Designing a minibinder against a Synechococcales dehydrogenase

The target is a dehydrogenase from Synechococcales, or possibly one domain of it. The site considered here consists mostly of loops, with a few helix and strand residues, and mixes charged and hydrophobic side chains.

Target sequence: MNRASFLVLAAACSVSLWRPAVAMAPRPPLSDPITGPRSALTKDWIGRQQPGLGIPILILAGHADSQGIAGSGTSGEAVDLLGQAPMDPRMRDELFWNRLVAIRVVQMGRQQGLNIRYYQPPLLRIDNADDPRTNWSVGRRHVRRGGYALEVHFDAYGPDGYGSGLIPRLSPGPNRLDEGLAASFGPFPLRFRGGLGGPRRGISLLEVGKLEGDLERRLRDPRTRESTIDAIALRVVTSMRGSLVSGHDPLAPAPGELSSQRPAARRAPQDPRPSASPAGV

Starting binder, 89 residues: SREELDREMGELKMERKLVADVIFELPGEEKRRLSREDEEFEEELREIAREAMRADEEELERLRERVRRLWERFRERLRDLVEVLRRRQ

Every structure and every effect on binding here comes from computation, not experiment. Each variant is made from, and compared with, the best design so far. Swapped residues belong to the binder, and the residues they touch belong to the target.

Q: The starting design has no reliable pose, so its contacts are unknown. Is binding worse or better with Lys13Arg + Leu18Trp, both in helix 1?

A: Worse, by prediction. This variant has no reliable pose either, so contacts cannot explain why.

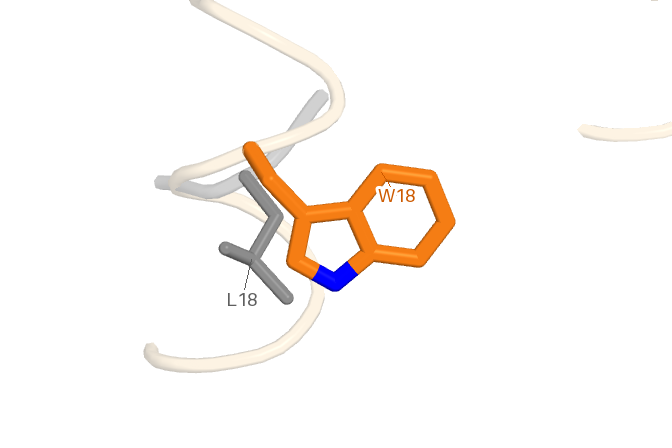
Leu18Trp, with no target residue near enough to draw; close-ups show old side chains in gray, new ones in orange and target residues in blue. Only one of the repeated predictions is pictured each time, with dashes for its possible hydrogen bonds; only those that persist from model to model count as bonds in the text.

Q: Met14 in helix 1 and Glu42 in helix 2 have no known partners. Is my colleague right that Met14Ala + Glu42His binds more poorly?

A: Yes, according to the prediction. The pose remains uncertain, leaving the cause open.

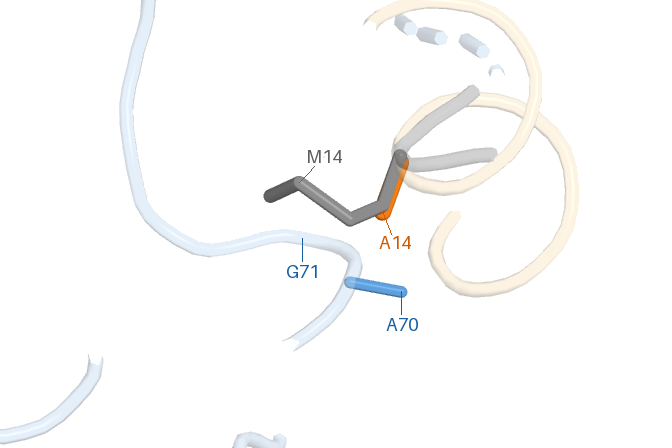
Met14Ala with target Ala70 and Gly71.

Q: Phe24 in helix 1 and Asp38 in helix 2 also lack known partners. Before I order Phe24Trp + Asp38Tyr, does it hurt binding?

A: No, it is predicted to help, and both swaps are kept. A credible pose emerges. Trp24 nestles against Asp65, Ser66, Ile69, Ala129, Thr134 and Trp136 and hydrogen-bonds to the backbone of Ile126 and Asp127, while Tyr38 lies on Ala70 and Gly71. Tryptophan's broad ring and NH donor plausibly anchor the binder, though the swaps share the credit.

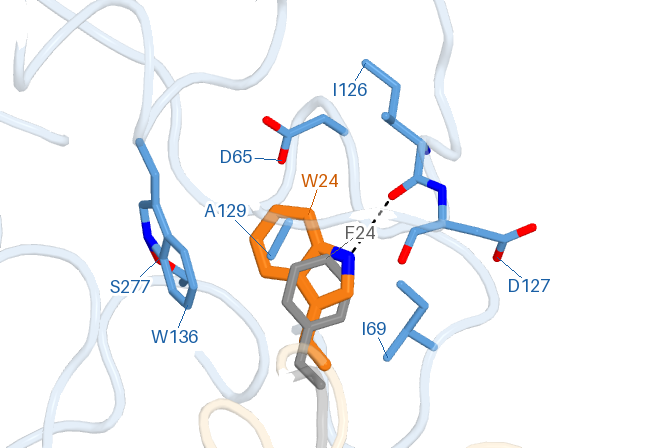
Phe24Trp with target Asp65, Ile69, Ile126, Asp127, Ala129 and Trp136.

Q: Ala20 rests on Gly71, while Asp21 touches Trp136 and Leu196 and hydrogen-bonds to the Gly197 backbone. How does Ala20Tyr + Asp21Tyr bind?

A: Far more weakly in the model, and the pose becomes unreliable. Two large rings probably overcrowd this stretch.

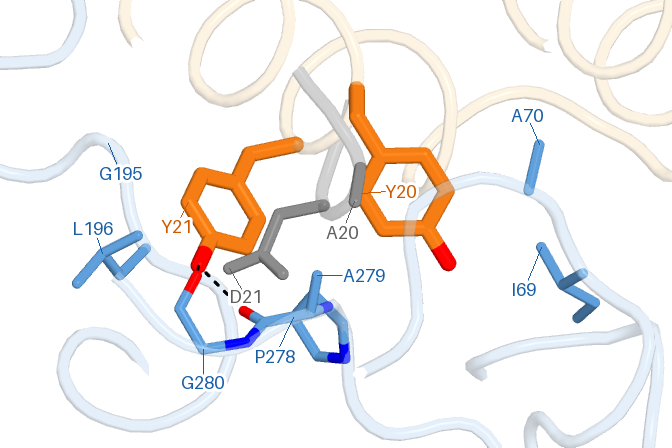
Ala20Tyr + Asp21Tyr with target Ile69, Ala70, Gly195 and Leu196.

Q: Arg64 and Val67, in helix 3, make no steady contact. What happens with Arg64Gln + Val67Ile?

A: Predicted binding is roughly unchanged. The pose shifts and Ile67 reaches Val8 and Ala12, to no evident benefit. Neither swap is kept.

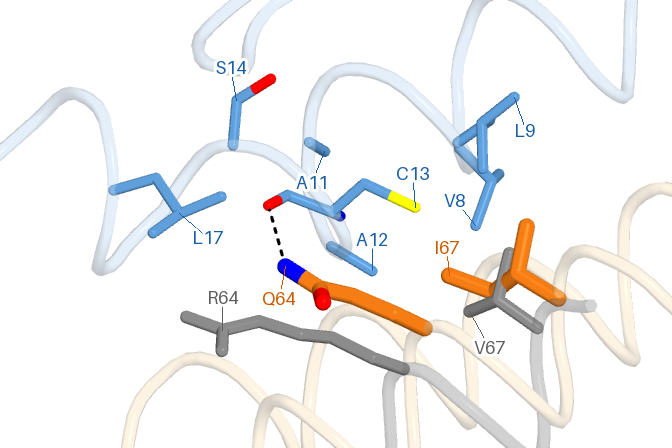
Arg64Gln + Val67Ile with target Val8, Ala11 and Ala12.

Q: Asp21 sits by Trp136, Leu196 and Gly197, and Lys31 in helix 2 hydrogen-bonds to the Asp127 backbone. Would Asp21Ile + Lys31Arg be an upgrade?

A: No, a predicted downgrade. Arg31 keeps its bond, but Ile21 retains only Leu196. The pose shifts, and binder Lys17 loses its salt bridge to Glu207. Isoleucine's side chain cannot hydrogen-bond, which may explain the decline.

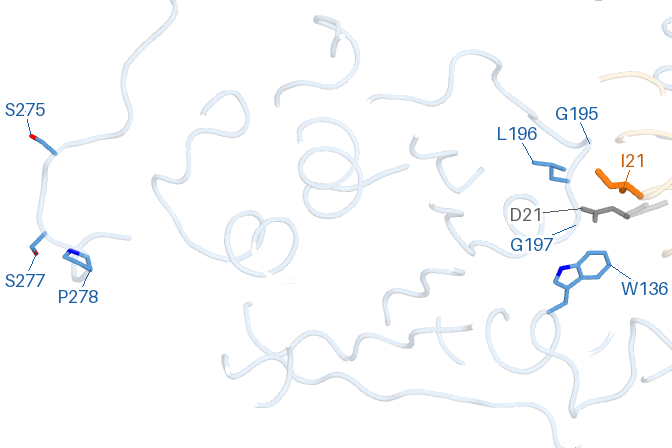
Asp21Ile with target Trp136, Leu196 and Gly197.

Q: Trp24 fills the pocket between Ile69 and Trp136, while Ile48 has no steady partner. Is binding worse or better with Trp24Asp + Ile48Val?

A: Much worse, as computed, with no dependable pose. Losing the ring and placing a negative charge near Asp65 and Asp127 is the likelier cause.

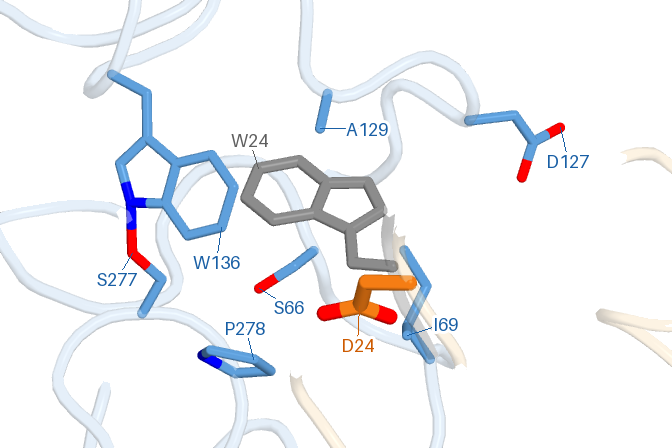
Trp24Asp with target Ser66, Ile69, Asp127, Ala129 and Trp136.

Q: Met14 touches Pro272 and Arg273, and Tyr38 covers Ala70 and Gly71. Does Met14Phe + Tyr38Phe bind more poorly, as my colleague thinks?

A: No, predicted binding is comparable. In a shifted pose, Phe14 meets Leu190 and Phe38 keeps Ala70, suggesting that the tyrosine hydroxyl is dispensable. Neither swap is kept.

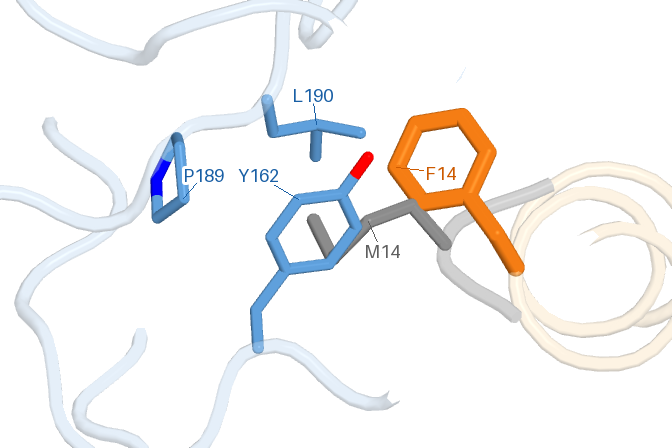
Met14Phe with target Tyr162, Pro189 and Leu190.

Q: Gly10 grazes Pro272, and Ala20 rests on Gly71. Before I order Gly10His + Ala20Tyr, does it hurt?

A: Yes, predicted binding suffers badly and the pose becomes uncertain. Both variants carrying Tyr20 behave this way, suggesting little room opposite Gly71, although neither isolates that swap.

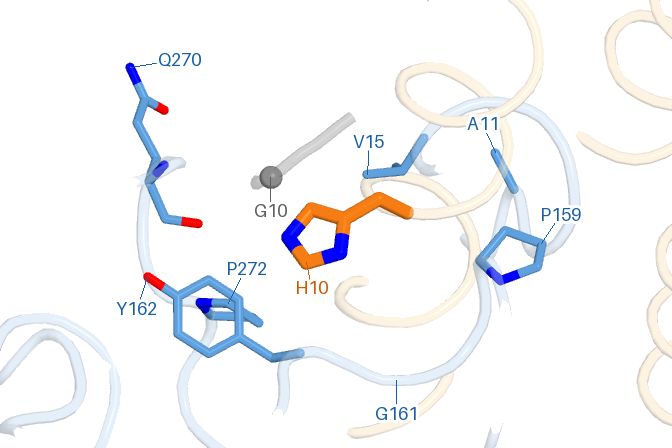
Gly10His with target Pro159, Gly161, Tyr162 and Pro272.

Q: Met9 in helix 1 has no steady partner, and Trp71 in helix 3 just brushes Ala10. How does Met9Arg + Trp71Tyr compare?

A: It is predicted to bind far more tightly, and both swaps are kept. Arg9 lies against Pro159, while Tyr71 makes no steady contact. The pose shifts, bringing binder Lys13 onto Tyr162 and binder Met14 onto Leu190. Arginine may suit the acidic loop around Asp160, but either swap could drive this reseating.

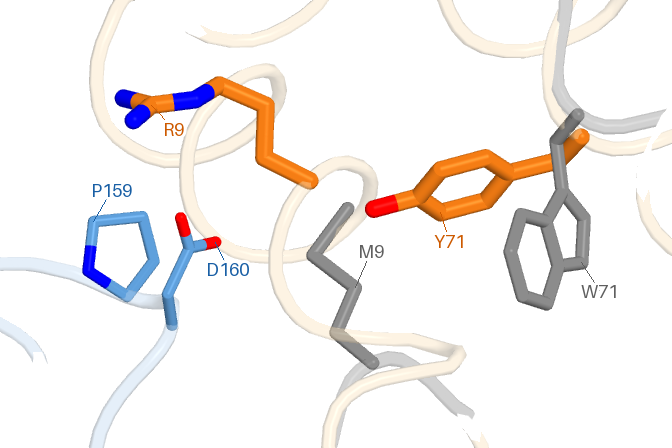
Met9Arg + Trp71Tyr with target Pro159 and Asp160.

Q: Glu25 touches Trp136 and forms salt bridges with Arg200 and Arg201, while Leu78 has no steady partner. What happens with Glu25Arg + Leu78Met?

A: Little changes in the prediction, and neither swap is kept. Arg25 still touches Trp136 but faces two like charges. The salt bridges may be worth little, perhaps because water screens them.

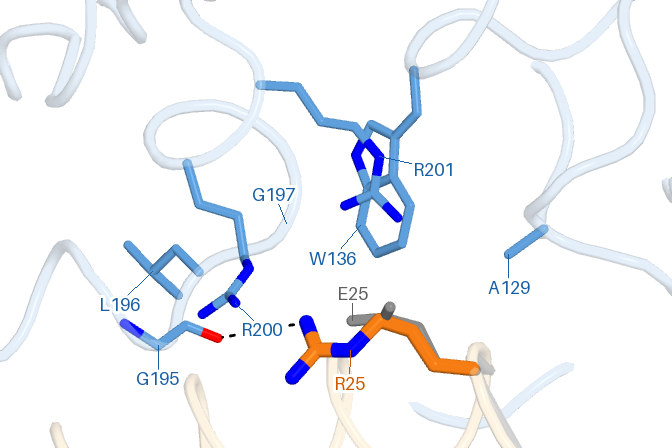
Glu25Arg with target Trp136, Arg200 and Arg201.

Q: Lys13 lies along Asp160, Gly161 and Tyr162, hydrogen-bonding to the Gly161 backbone. Met14 touches Leu190 and Phe192, and its own backbone bonds to Tyr162. Would Lys13Val + Met14Leu be an upgrade?

A: No, the model calls it a wash, so neither is kept. Both hydrogen bonds go, but Val13 retains Asp160 and Tyr162, and Leu14 retains Leu190 and Phe192. Packing seems to matter more here.

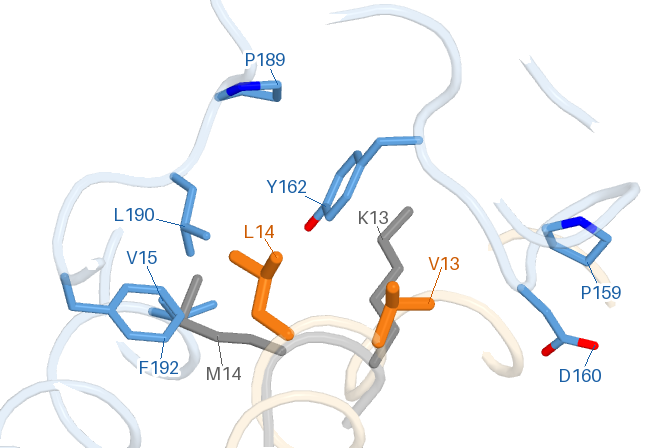
Lys13Val + Met14Leu with target Asp160, Tyr162, Leu190 and Phe192.

Q: Met14 leans on Leu190 and Phe192, and Arg86 has no steady partner. Is binding worse or better with Met14Arg + Arg86Leu?

A: Neither, by prediction, and the swaps are dropped. The pose shifts, but Arg14 touches the same pair, its long aliphatic stem presumably standing in for methionine.

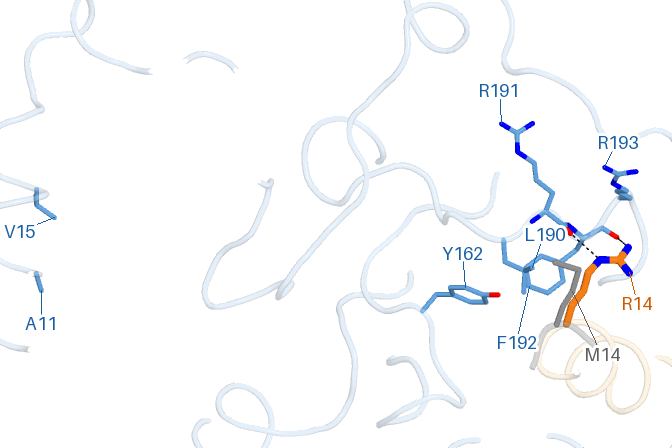
Met14Arg with target Tyr162, Leu190 and Phe192.

Q: Arg46 in helix 2 rests against Asp80, and Leu85 makes no steady contact. Is my colleague right that Arg46Glu + Leu85Met binds more poorly?

A: No, computed binding is similar, and neither swap is kept. Glu46 stays against Asp80 despite the like charge. Binder Glu42 gains a hydrogen bond to the Gly71 backbone, which may compensate.

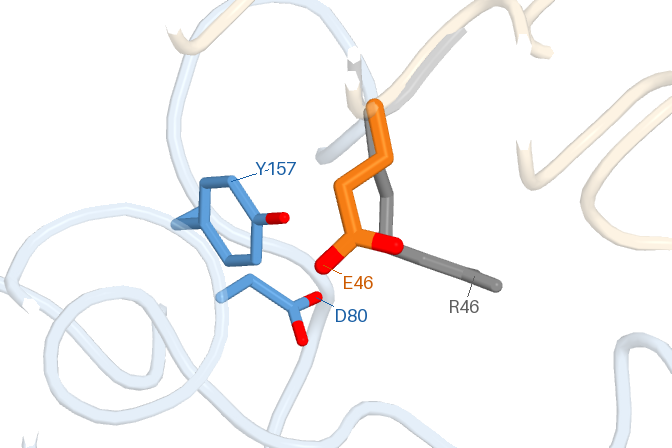
Arg46Glu with target Asp80 and Tyr157.

Q: Met14 contacts Tyr162, Leu190 and Phe192, while Glu15 has no steady partner. Before I order Met14Phe + Glu15Ser, does it hurt?

A: Yes, predicted binding suffers. The pose shifts, and Phe14 contacts only Tyr162. Leaving Leu190 and Phe192 may be the cost, since the earlier, tolerated Phe14 did reach Leu190. Ser15 touches nothing steadily but could also contribute.

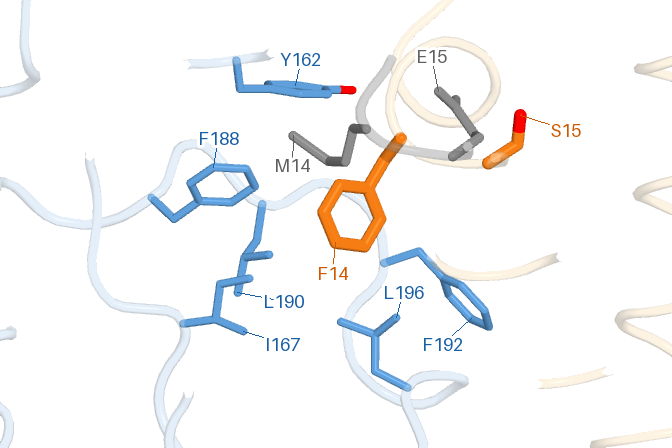
Met14Phe + Glu15Ser with target Tyr162, Leu190 and Phe192.

Q: Asp6 sits against Pro159, and Arg46 against Asp80. How does Asp6Leu + Arg46Tyr compare?

A: It is predicted to bind far more weakly. The pose shifts: Leu6 moves to Leu81, Tyr46 touches and hydrogen-bonds to Arg92, and binder Arg50 loses Leu81. Either swap may pull the binder out of register.

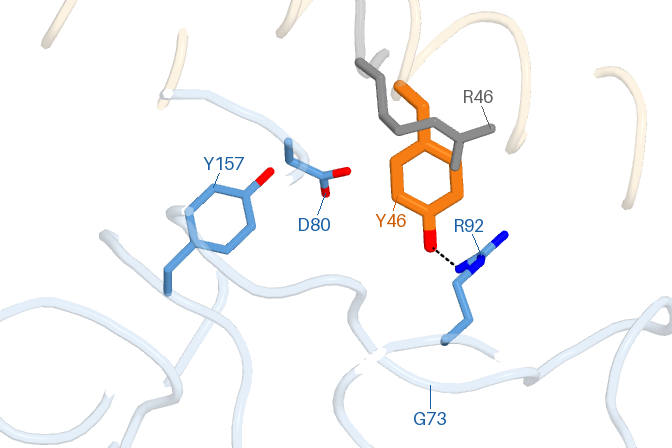
Arg46Tyr with target Asp80, Arg92 and Tyr157.

Q: Arg79 and Arg86, in helix 3, lack steady partners. What happens with Arg79Ala + Arg86Glu?

A: Predicted binding stays about the same, and neither swap is kept. The pose shifts, but Ala79 only skims Leu7 and Val8 and Glu86 finds no steady partner, so these positions appear peripheral.

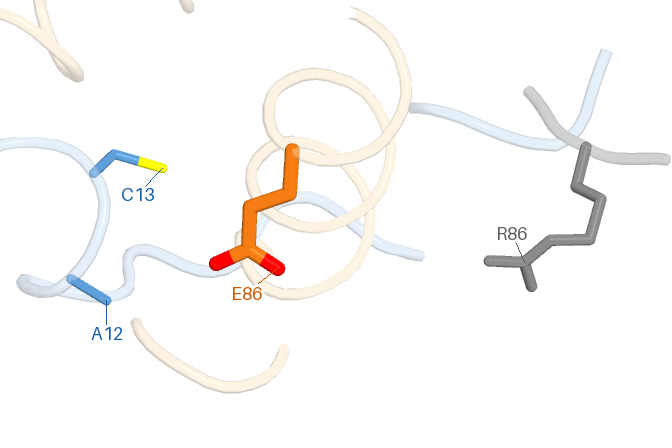
Arg86Glu with target Ala12 and Cys13.

The best design overall carries Met9Arg + Phe24Trp + Asp38Tyr + Trp71Tyr. It has a confidently modelled interface and is predicted to bind far better than the start.

Final sequence: SREELDRERGELKMERKLVADVIWELPGEEKRRLSREYEEFEEELREIAREAMRADEEELERLRERVRRLYERFRERLRDLVEVLRRRQ

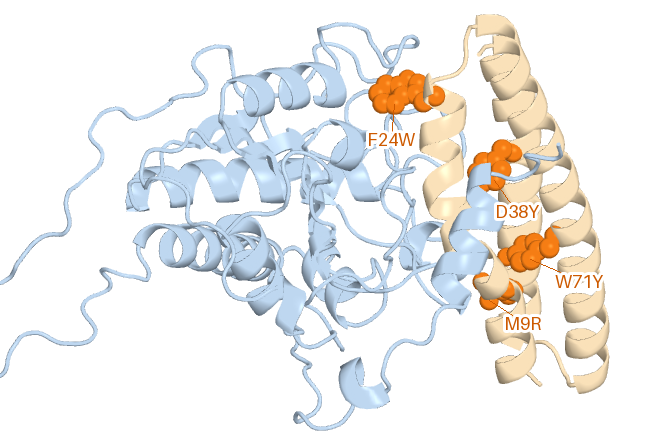
The final complex, with the target in pale blue, the binder in pale orange and side chains that differ from the start as orange spheres.

For this target, the predictions favor an interface led by binder helix 1 and supported by helix 2. They favor tryptophan at 24 in the pocket between target Ile69 and Trp136, a small residue at 20 opposite target Gly71, and aspartate at 21 to hydrogen-bond with the target backbone. Binder Lys17 pairs with target Asp155 and Glu207, though it is never swapped. Position 14 suits a flexible side chain that reaches target Leu190 and Phe192, and position 38 an aromatic ring over target Ala70. Arg9, by target Pro159, is favored together with Tyr71.

Charge reversal appears tolerated at binder positions 25 and 46. The predictions disfavor bulk at 20 and 21, aspartate at 24, and leucine at 6 combined with tyrosine at 46, though each warning rests on paired swaps.